Designing a minibinder for a bacterial gene transfer agent family protein

Target sequence: MANKAKGIVKLNGDYSLRYTTNALVELEDAIGLTLPEILVRFERGGLGFKAIRTIVWAGLLHQFDNGDGTYDITQKEVGDLIDELGFEAVIEKAATALESAFPQSENKPNRETRRQGIEKN

Starting binder sequence: LLAELLRMLEESGIESASLRILYSHLAKKAVRKLNKANTPEKKARVRAYLERERDEYRRKARETDDPDDRKSYELMAEMYERVLARV

Folding the sequences together gives this model.
């Protein structure tokens, strides 16, 4: 098991992504959408660069927590980090971390074939 | 002290965003811990923390074959040494 702490994903030797409850609150506040809406749009490629940078930013907050409700990393710094580490690589790792912190459940509006609900009462 | 540590980063010539972000964060954290250490017991814990971090970066500097990584690790270790001198 590479990661049992729900979504810790290493970017490199110095940075990791983790979507804690506080990170998810910050993410919703910064984007202005609910987490389900963010996830659907992120999966479908419907988010702009600002929102994508904010997703990465939220994933880094656990590592930059000042302990007083503020965080020691800015959106600009996250942009610079993404530019250095590679946009596609960082976004792929963010998607992995975000999905593992939020296990697939029935709270998504998916209409996939159910395991047994269509037959029963 | 923080201004001195940040000046050391600028003088290093390191341009990597990831290294500059990490160094600045670690320097701020170290200075905050130093500033909150107002009892002998807290000072002892801060000293141990700083020594462990300094020694870890010195070890990384010795073990790496990459001169850019070595420069960065040596800068981190020097940062912790400067804070340690103020404990």
């Amino acid at each position: 098991m590479a990661n049992k702490a729900k979504g810790i994903v290493k970017l490199n030797g110095d940075y990791s992504l983790r979507y804690t409850t506080n990170a998810l609150v910050e993410l919703e506040d910064a984007i202005g959408l609910t987490l389900p809406e963010i996830l659907v749009r992120f999966e479908r490629g419907g988010l702009g660069f600002k929102a994508i940078r904010t997703i990465v930013w939220a994933g880094l907050l656990h590592q930059f927590d000042n302990g007083d409700g503020t965080y020691d990393i800015t959106q600009k710094e996250v942009g610079d980090l993404i530019d250095e580490l590679g946009f596609e690589a960082v976004i792929e790792k963010a998607a992995t971390a975000l999905e593992s912190a939020f296990p697939q459940s029935e709270n998504k509006p998916n209409r996939e074939t159910r395991r047994q609900g269509i037959e029963k009462n | 002290l923080l201004a001195e540590l940040l000046r050391m980063l600028e003088e290093s010539g390191i341009e990597s965003a990831s290294l500059r972000i990490l160094y600045s964060h670690l320097a701020k954290k170290a200075v905050r811990k130093l500033n909150k250490a107002n009892t002998p017991e807290k000072k002892a814990r801060v000293r141990a923390y700083l020594e462990r971090e300094r020694d870890e970066y010195r070890r990384k500097a010795r073990e790496t074959d990459d001169p850019d990584d070595r420069k960065s690790y040596e800068l981190m270790a020097e940062m912790y040494e400067r804070v340690l001198a103020r404990v």

Every structure and outcome here is computed, not measured in a laboratory.

1. Problem: In the binder's second helix, Leu19 makes no steady contact, and Ile21 rests against target Phe64 and Glu77. How does L19K/I21T change predicted affinity? Solution: It probably raises it greatly, and this variant becomes the parent. Lys19 forms a salt bridge with target Asp14, and Thr21 keeps isoleucine's partners. Binder Ser18 and Leu22 gain packing, while Ala17 loses contacts. The new charge pair is a plausible cause, though neither substitution is tested alone.

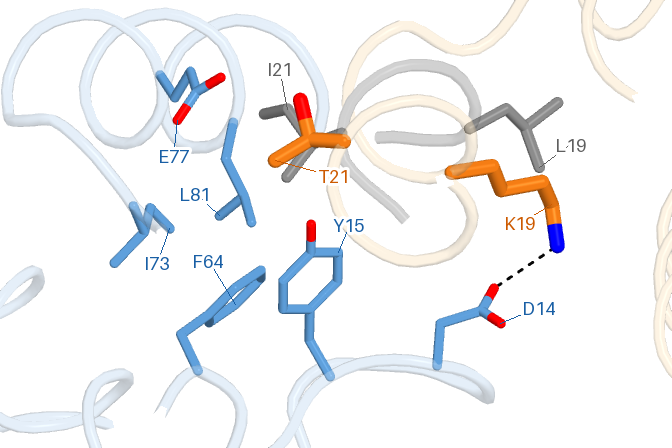
L19K/I21T near target Asp14, Phe64 and Glu77, with old side chains gray, new ones orange and target residues blue. Here and below, any dashes link polar atoms that lie close in one sampled model; the text counts only contacts that most of the models share.

2. Problem: Binder Leu22 packs against target Asp14, Tyr15 and Phe64. Binder His25 touches target Phe64 and hydrogen-bonds to Asp72 and the Gln63 backbone. Is L22V/H25V predicted to bind more or less avidly than the parent? Solution: Far less avidly, with no reliable placement on the target. Valine is shorter than either residue and lacks side-chain hydrogen bonding, so both sites may suffer.

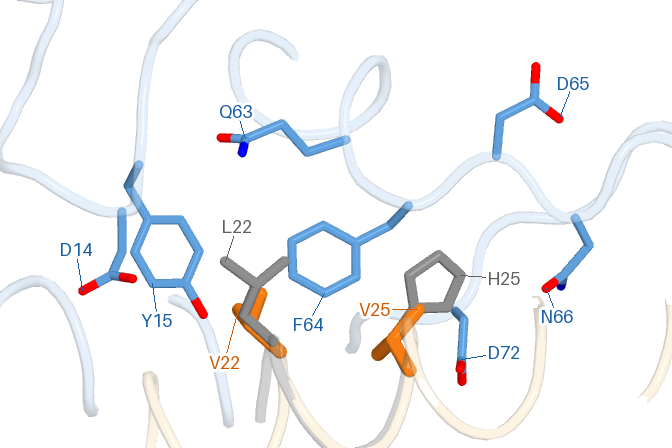
L22V/H25V overlaid on the parent's pose, near target Tyr15, Phe64 and Asp72.

3. Problem: Further along that helix, Lys28 forms a salt bridge with target Asp72, and Arg32 grazes target Asn66. Is K28S/R32H tolerated without loss of predicted affinity? Solution: No, much is lost. Neither new residue holds a contact, and the missing salt bridge is the likelier cause.

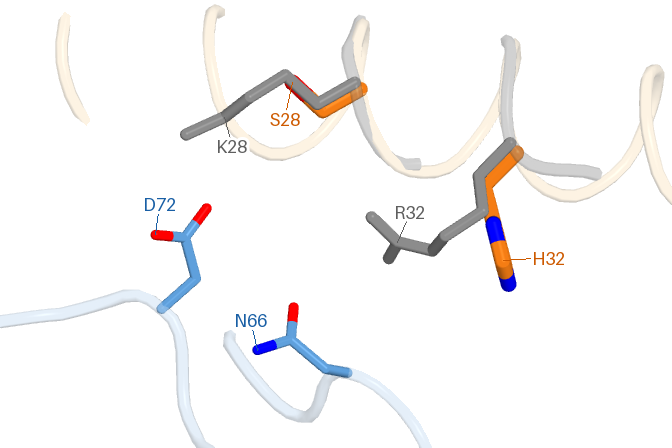
K28S/R32H near target Asn66 and Asp72.

4. Problem: Binder Lys19 pairs with target Asp14, and binder His25 bonds to target Gln63 and Asp72. How does K19R/H25D affect the computed favorability of binding? Solution: It drops sharply, and the binder's position becomes uncertain. Arginine keeps the charge at 19, but Asp25 would face acidic target Asp72, suggesting repulsion.

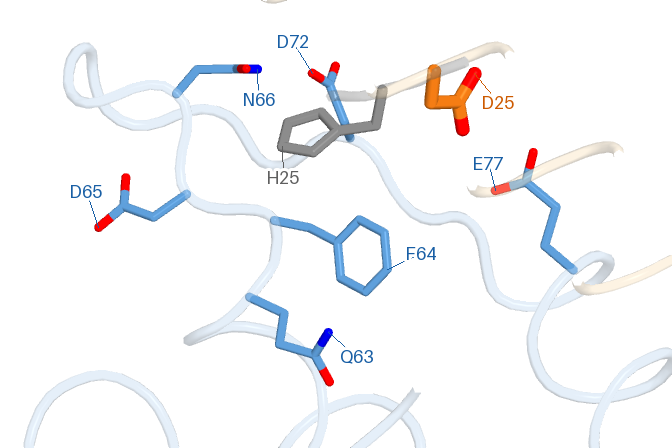
H25D near target Gln63, Phe64 and Asp72.

5. Problem: Binder Ala17, at the start of the second helix, brushes target Glu84, while binder Lys28 pairs with target Asp72. Is predicted binding preserved in A17P/K28R? Solution: It is preserved and improved, making this variant the parent. Both contacts persist, and binder Tyr73 gains a hydrogen bond to the target Gly13 backbone. Proline may steady the helix's first turn, or arginine may grip the carboxylate better.

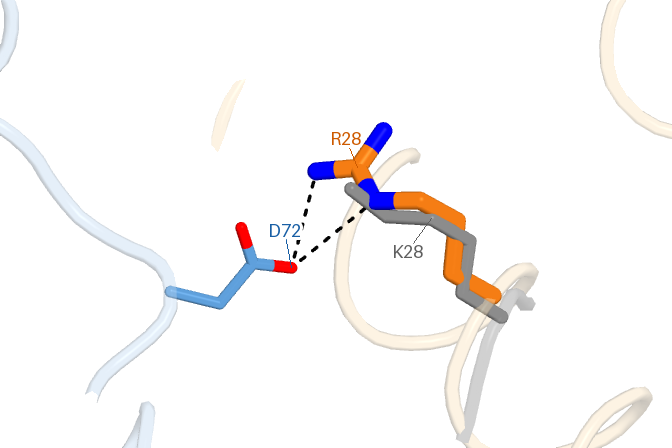
K28R beside target Asp72.

6. Problem: Binder Pro17 lightly touches target Glu84, and Tyr73, in the fourth helix, bonds to target Gly13. How does P17D/Y73N change predicted affinity? Solution: It probably lowers it greatly, and no dependable complex emerges. Aspartate may repel target Glu84, and asparagine may be too short to replace tyrosine.

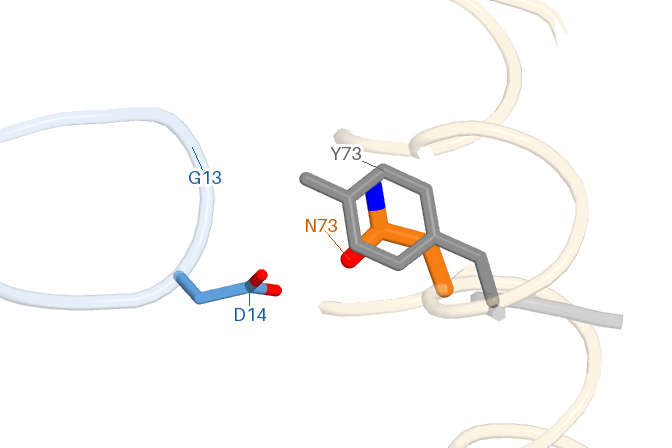
Y73N near target Gly13 and Asp14.

7. Problem: Binder Pro17 skims target Glu84, and Lys29, on the same helix, has no lasting partner. Is P17Y/K29E expected to bind more or less avidly? Solution: Far less avidly. The binder shifts, and Tyr17 meets target Leu39, Phe42, Glu43, Ala95 and Glu99. Glu29 stays unpaired, while binder Ser18 and Thr21 lose packing. The ring may favor another patch at the original site's expense.

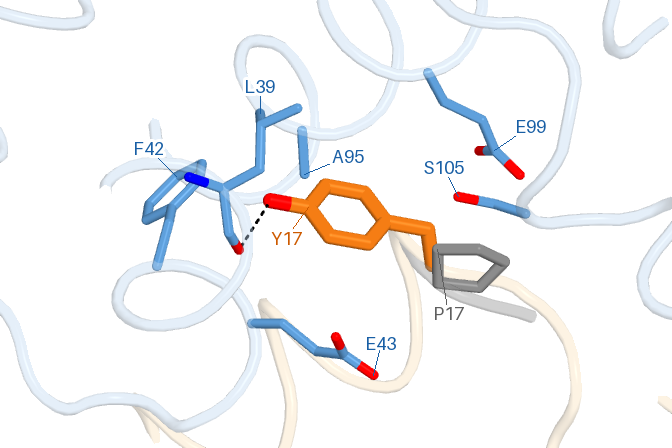
P17Y near target Leu39, Phe42 and Glu43, with the parent overlaid on the variant's pose.

8. Problem: Beside Pro17 and its light contact with target Glu84, binder Ser18 hydrogen-bonds to target Tyr15 and Glu84 and packs against Tyr15 and Leu81. Is P17L/S18Y tolerated without loss of predicted affinity? Solution: No, the loss is large, and no convincing pose remains. The bulkier side chains probably crowd serine's snug site.

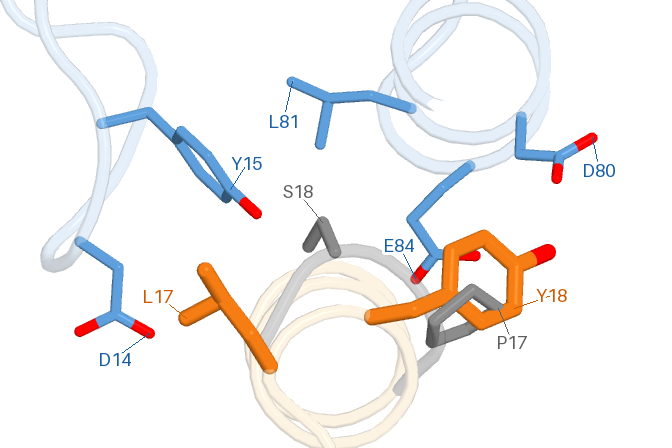
P17L/S18Y near target Tyr15, Leu81 and Glu84.

9. Problem: Binder Ser16, in a loop, hydrogen-bonds to target Glu84. Lys60, in the third helix, bonds to the target Gly13 backbone. How does S16T/K60A affect the computed favorability of binding? Solution: It falls steeply. Thr16 merely packs against target Glu84, Ala60 loses contact, and binder Thr21 and Leu22 also give up interactions. The vanished hydrogen bonds probably helped seat the binder.

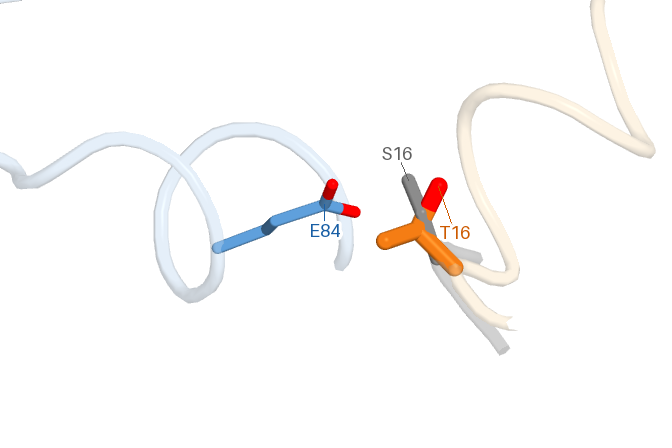
S16T beside target Glu84.

10. Problem: In the second helix, Tyr23 touches and hydrogen-bonds to target Asp14, while Arg32 just reaches target Asn66. Is predicted binding preserved in Y23F/R32L? Solution: No, it is reduced, though less severely than in the earlier losses. Neither replacement keeps a steady contact. Binder Tyr73 now bonds to target Asp14, perhaps partly compensating for the missing hydroxyl.

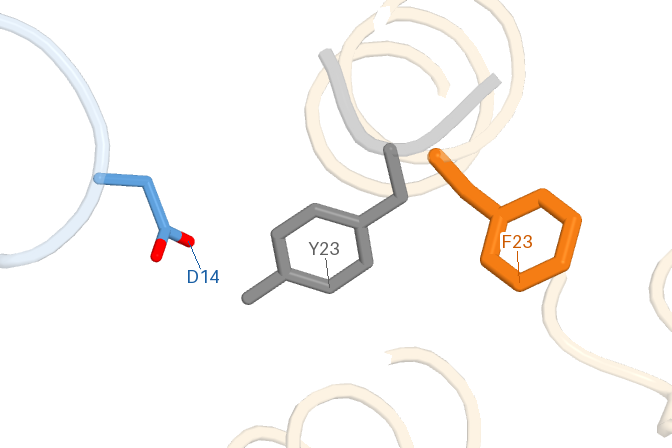
Y23F beside target Asp14.

11. Problem: Binder Arg28 pairs with target Asp72, and binder Lys60 bonds to target Gly13. How does R28N/K60V change predicted affinity? Solution: It probably lowers it greatly. Asn28 has no partner, and Val60 only packs against target Gly13. Contacts rearrange elsewhere, including a new salt bridge from binder Glu56 to target Lys10, but apparently cannot replace the long, basic side chains.

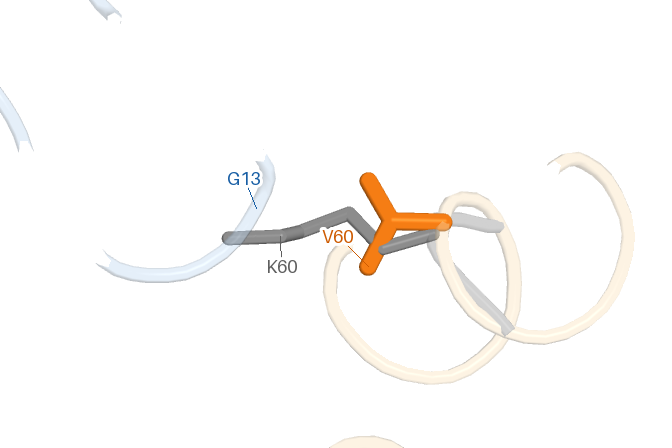
K60V near target Gly13, with the parent overlaid on the variant's pose.

12. Problem: Binder Lys19 pairs with target Asp14, whereas binder Lys29 has no steady contact. Is K19I/K29E expected to bind more or less avidly? Solution: Far less avidly, without a trustworthy pose. Isoleucine cannot form the salt bridge, and glutamate adds negative charge that may suit this acidic surface poorly.

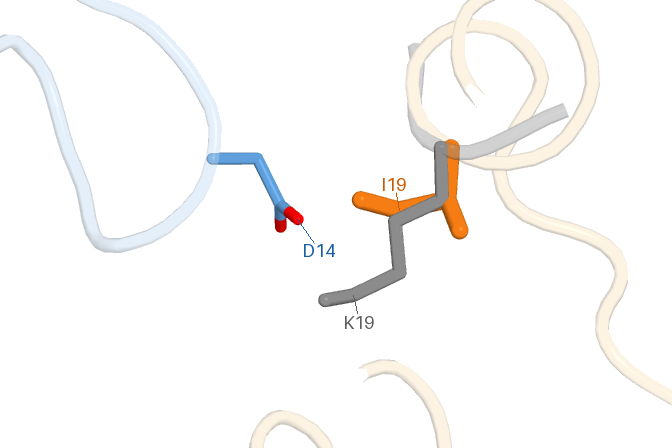
K19I overlaid on the parent's pose, near target Asp14.

13. Problem: Binder Lys19 and Arg28 form salt bridges with target Asp14 and Asp72, respectively. Is K19N/R28Y tolerated without loss of predicted affinity? Solution: No, it drops heavily, and the binder has no clear placement. Neutral polar groups seem poor replacements for these charges.

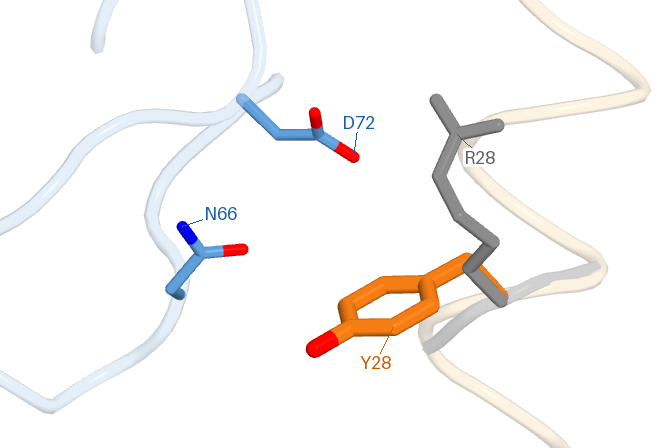
R28Y overlaid on the parent's pose, near target Asn66 and Asp72.

14. Problem: Starting from those same salt bridges, how does K19R/R28H affect the computed favorability of binding? Solution: It goes far down, leaving the pose unresolved. Histidine is shorter than arginine and mostly neutral, so it probably cannot hold target Asp72. Arg19 has now appeared in two unfavorable variants, but never alone, so its effect is unknown.

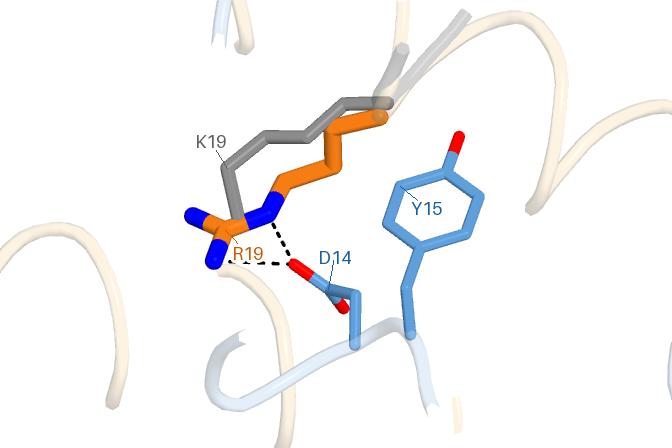
K19R near target Asp14 and Tyr15.

15. Problem: Binder Ser18 sits against target Tyr15, Leu81 and Glu84, and binder His25 against target Gln63, Phe64 and Asp72. Is predicted binding preserved in S18H/H25K? Solution: No, it is greatly reduced. His18 adds a hydrogen bond to target Asn12, and Lys25 forms salt bridges with target Asp72 and Glu77. However, the bond to target Gln63 disappears, along with binder Thr21's packing and Leu22's backbone bond. The new residues may unseat the helix.

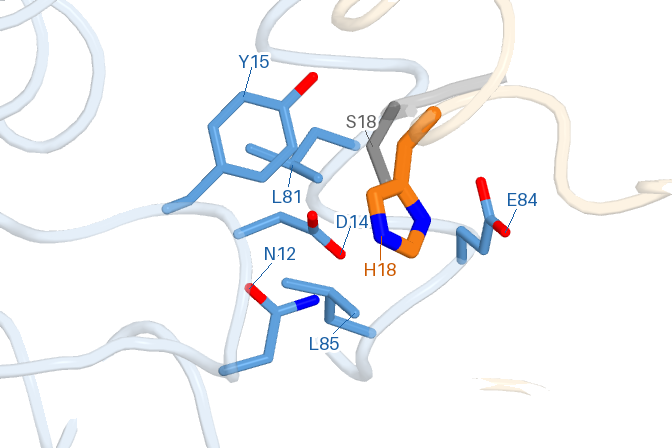
S18H near target Asn12, Tyr15, Leu81 and Glu84.

16. Problem: Binder His25 bonds to target Gln63 and Asp72, and binder Lys60 to target Gly13. How does H25R/K60H change predicted affinity? Solution: It probably lowers it greatly. Arg25 pairs with target Asp72 and Glu77 but drops Gln63 and Phe64, while His60 only packs against target Gly13. The binder shifts and Arg28 loses its salt bridge, suggesting that Arg25 competes for the same aspartate.

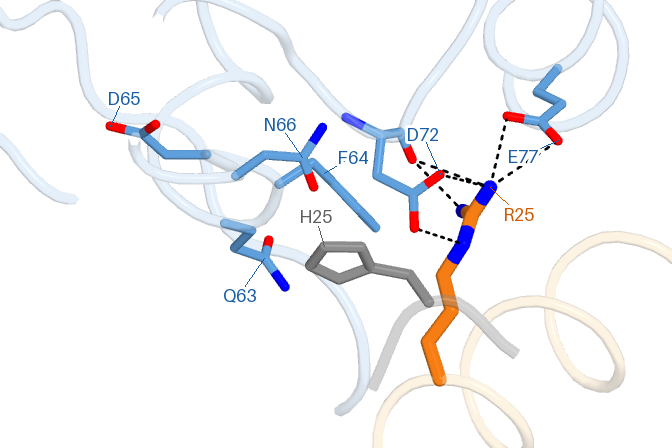
H25R near target Gln63, Phe64, Asp72 and Glu77.

The best design is variant 5, carrying A17P/L19K/I21T/K28R. Its modelled interface is confident, and its predicted binding is far better than the starting design's.

Final sequence: LLAELLRMLEESGIESPSKRTLYSHLARKAVRKLNKANTPEKKARVRAYLERERDEYRRKARETDDPDDRKSYELMAEMYERVLARV

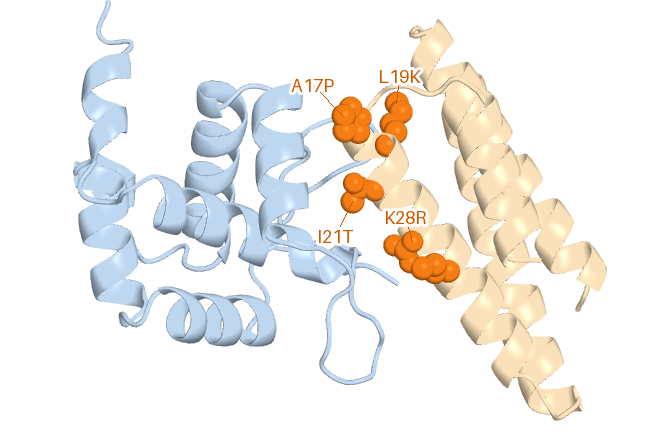
The final complex, with the target pale blue, the binder pale orange and the substituted side chains as orange spheres.

The predictions favor a binder whose second helix meets this acidic surface with well-placed positive charges: Lys19 for target Asp14, and arginine or lysine at 28 for target Asp72. Between them, binder Thr21 and Leu22 pack against target Phe64, and His25 combines packing with hydrogen bonds to target Gln63 and Asp72. Target Glu84 appears to suit small serines at binder positions 16 and 18, with proline or alanine between. Binder Tyr23 offers a hydroxyl to target Asp14, while Lys60 and Tyr73 donate hydrogen bonds to the target Gly13 backbone.

The predictions disfavor bulk at binder positions 17 and 18, acids at 17, 25 or 29, neutral residues at 19 or 28, and every tested replacement for His25 or Lys60, even those that add salt bridges. Because all substitutions come in pairs, these individual preferences remain inferences.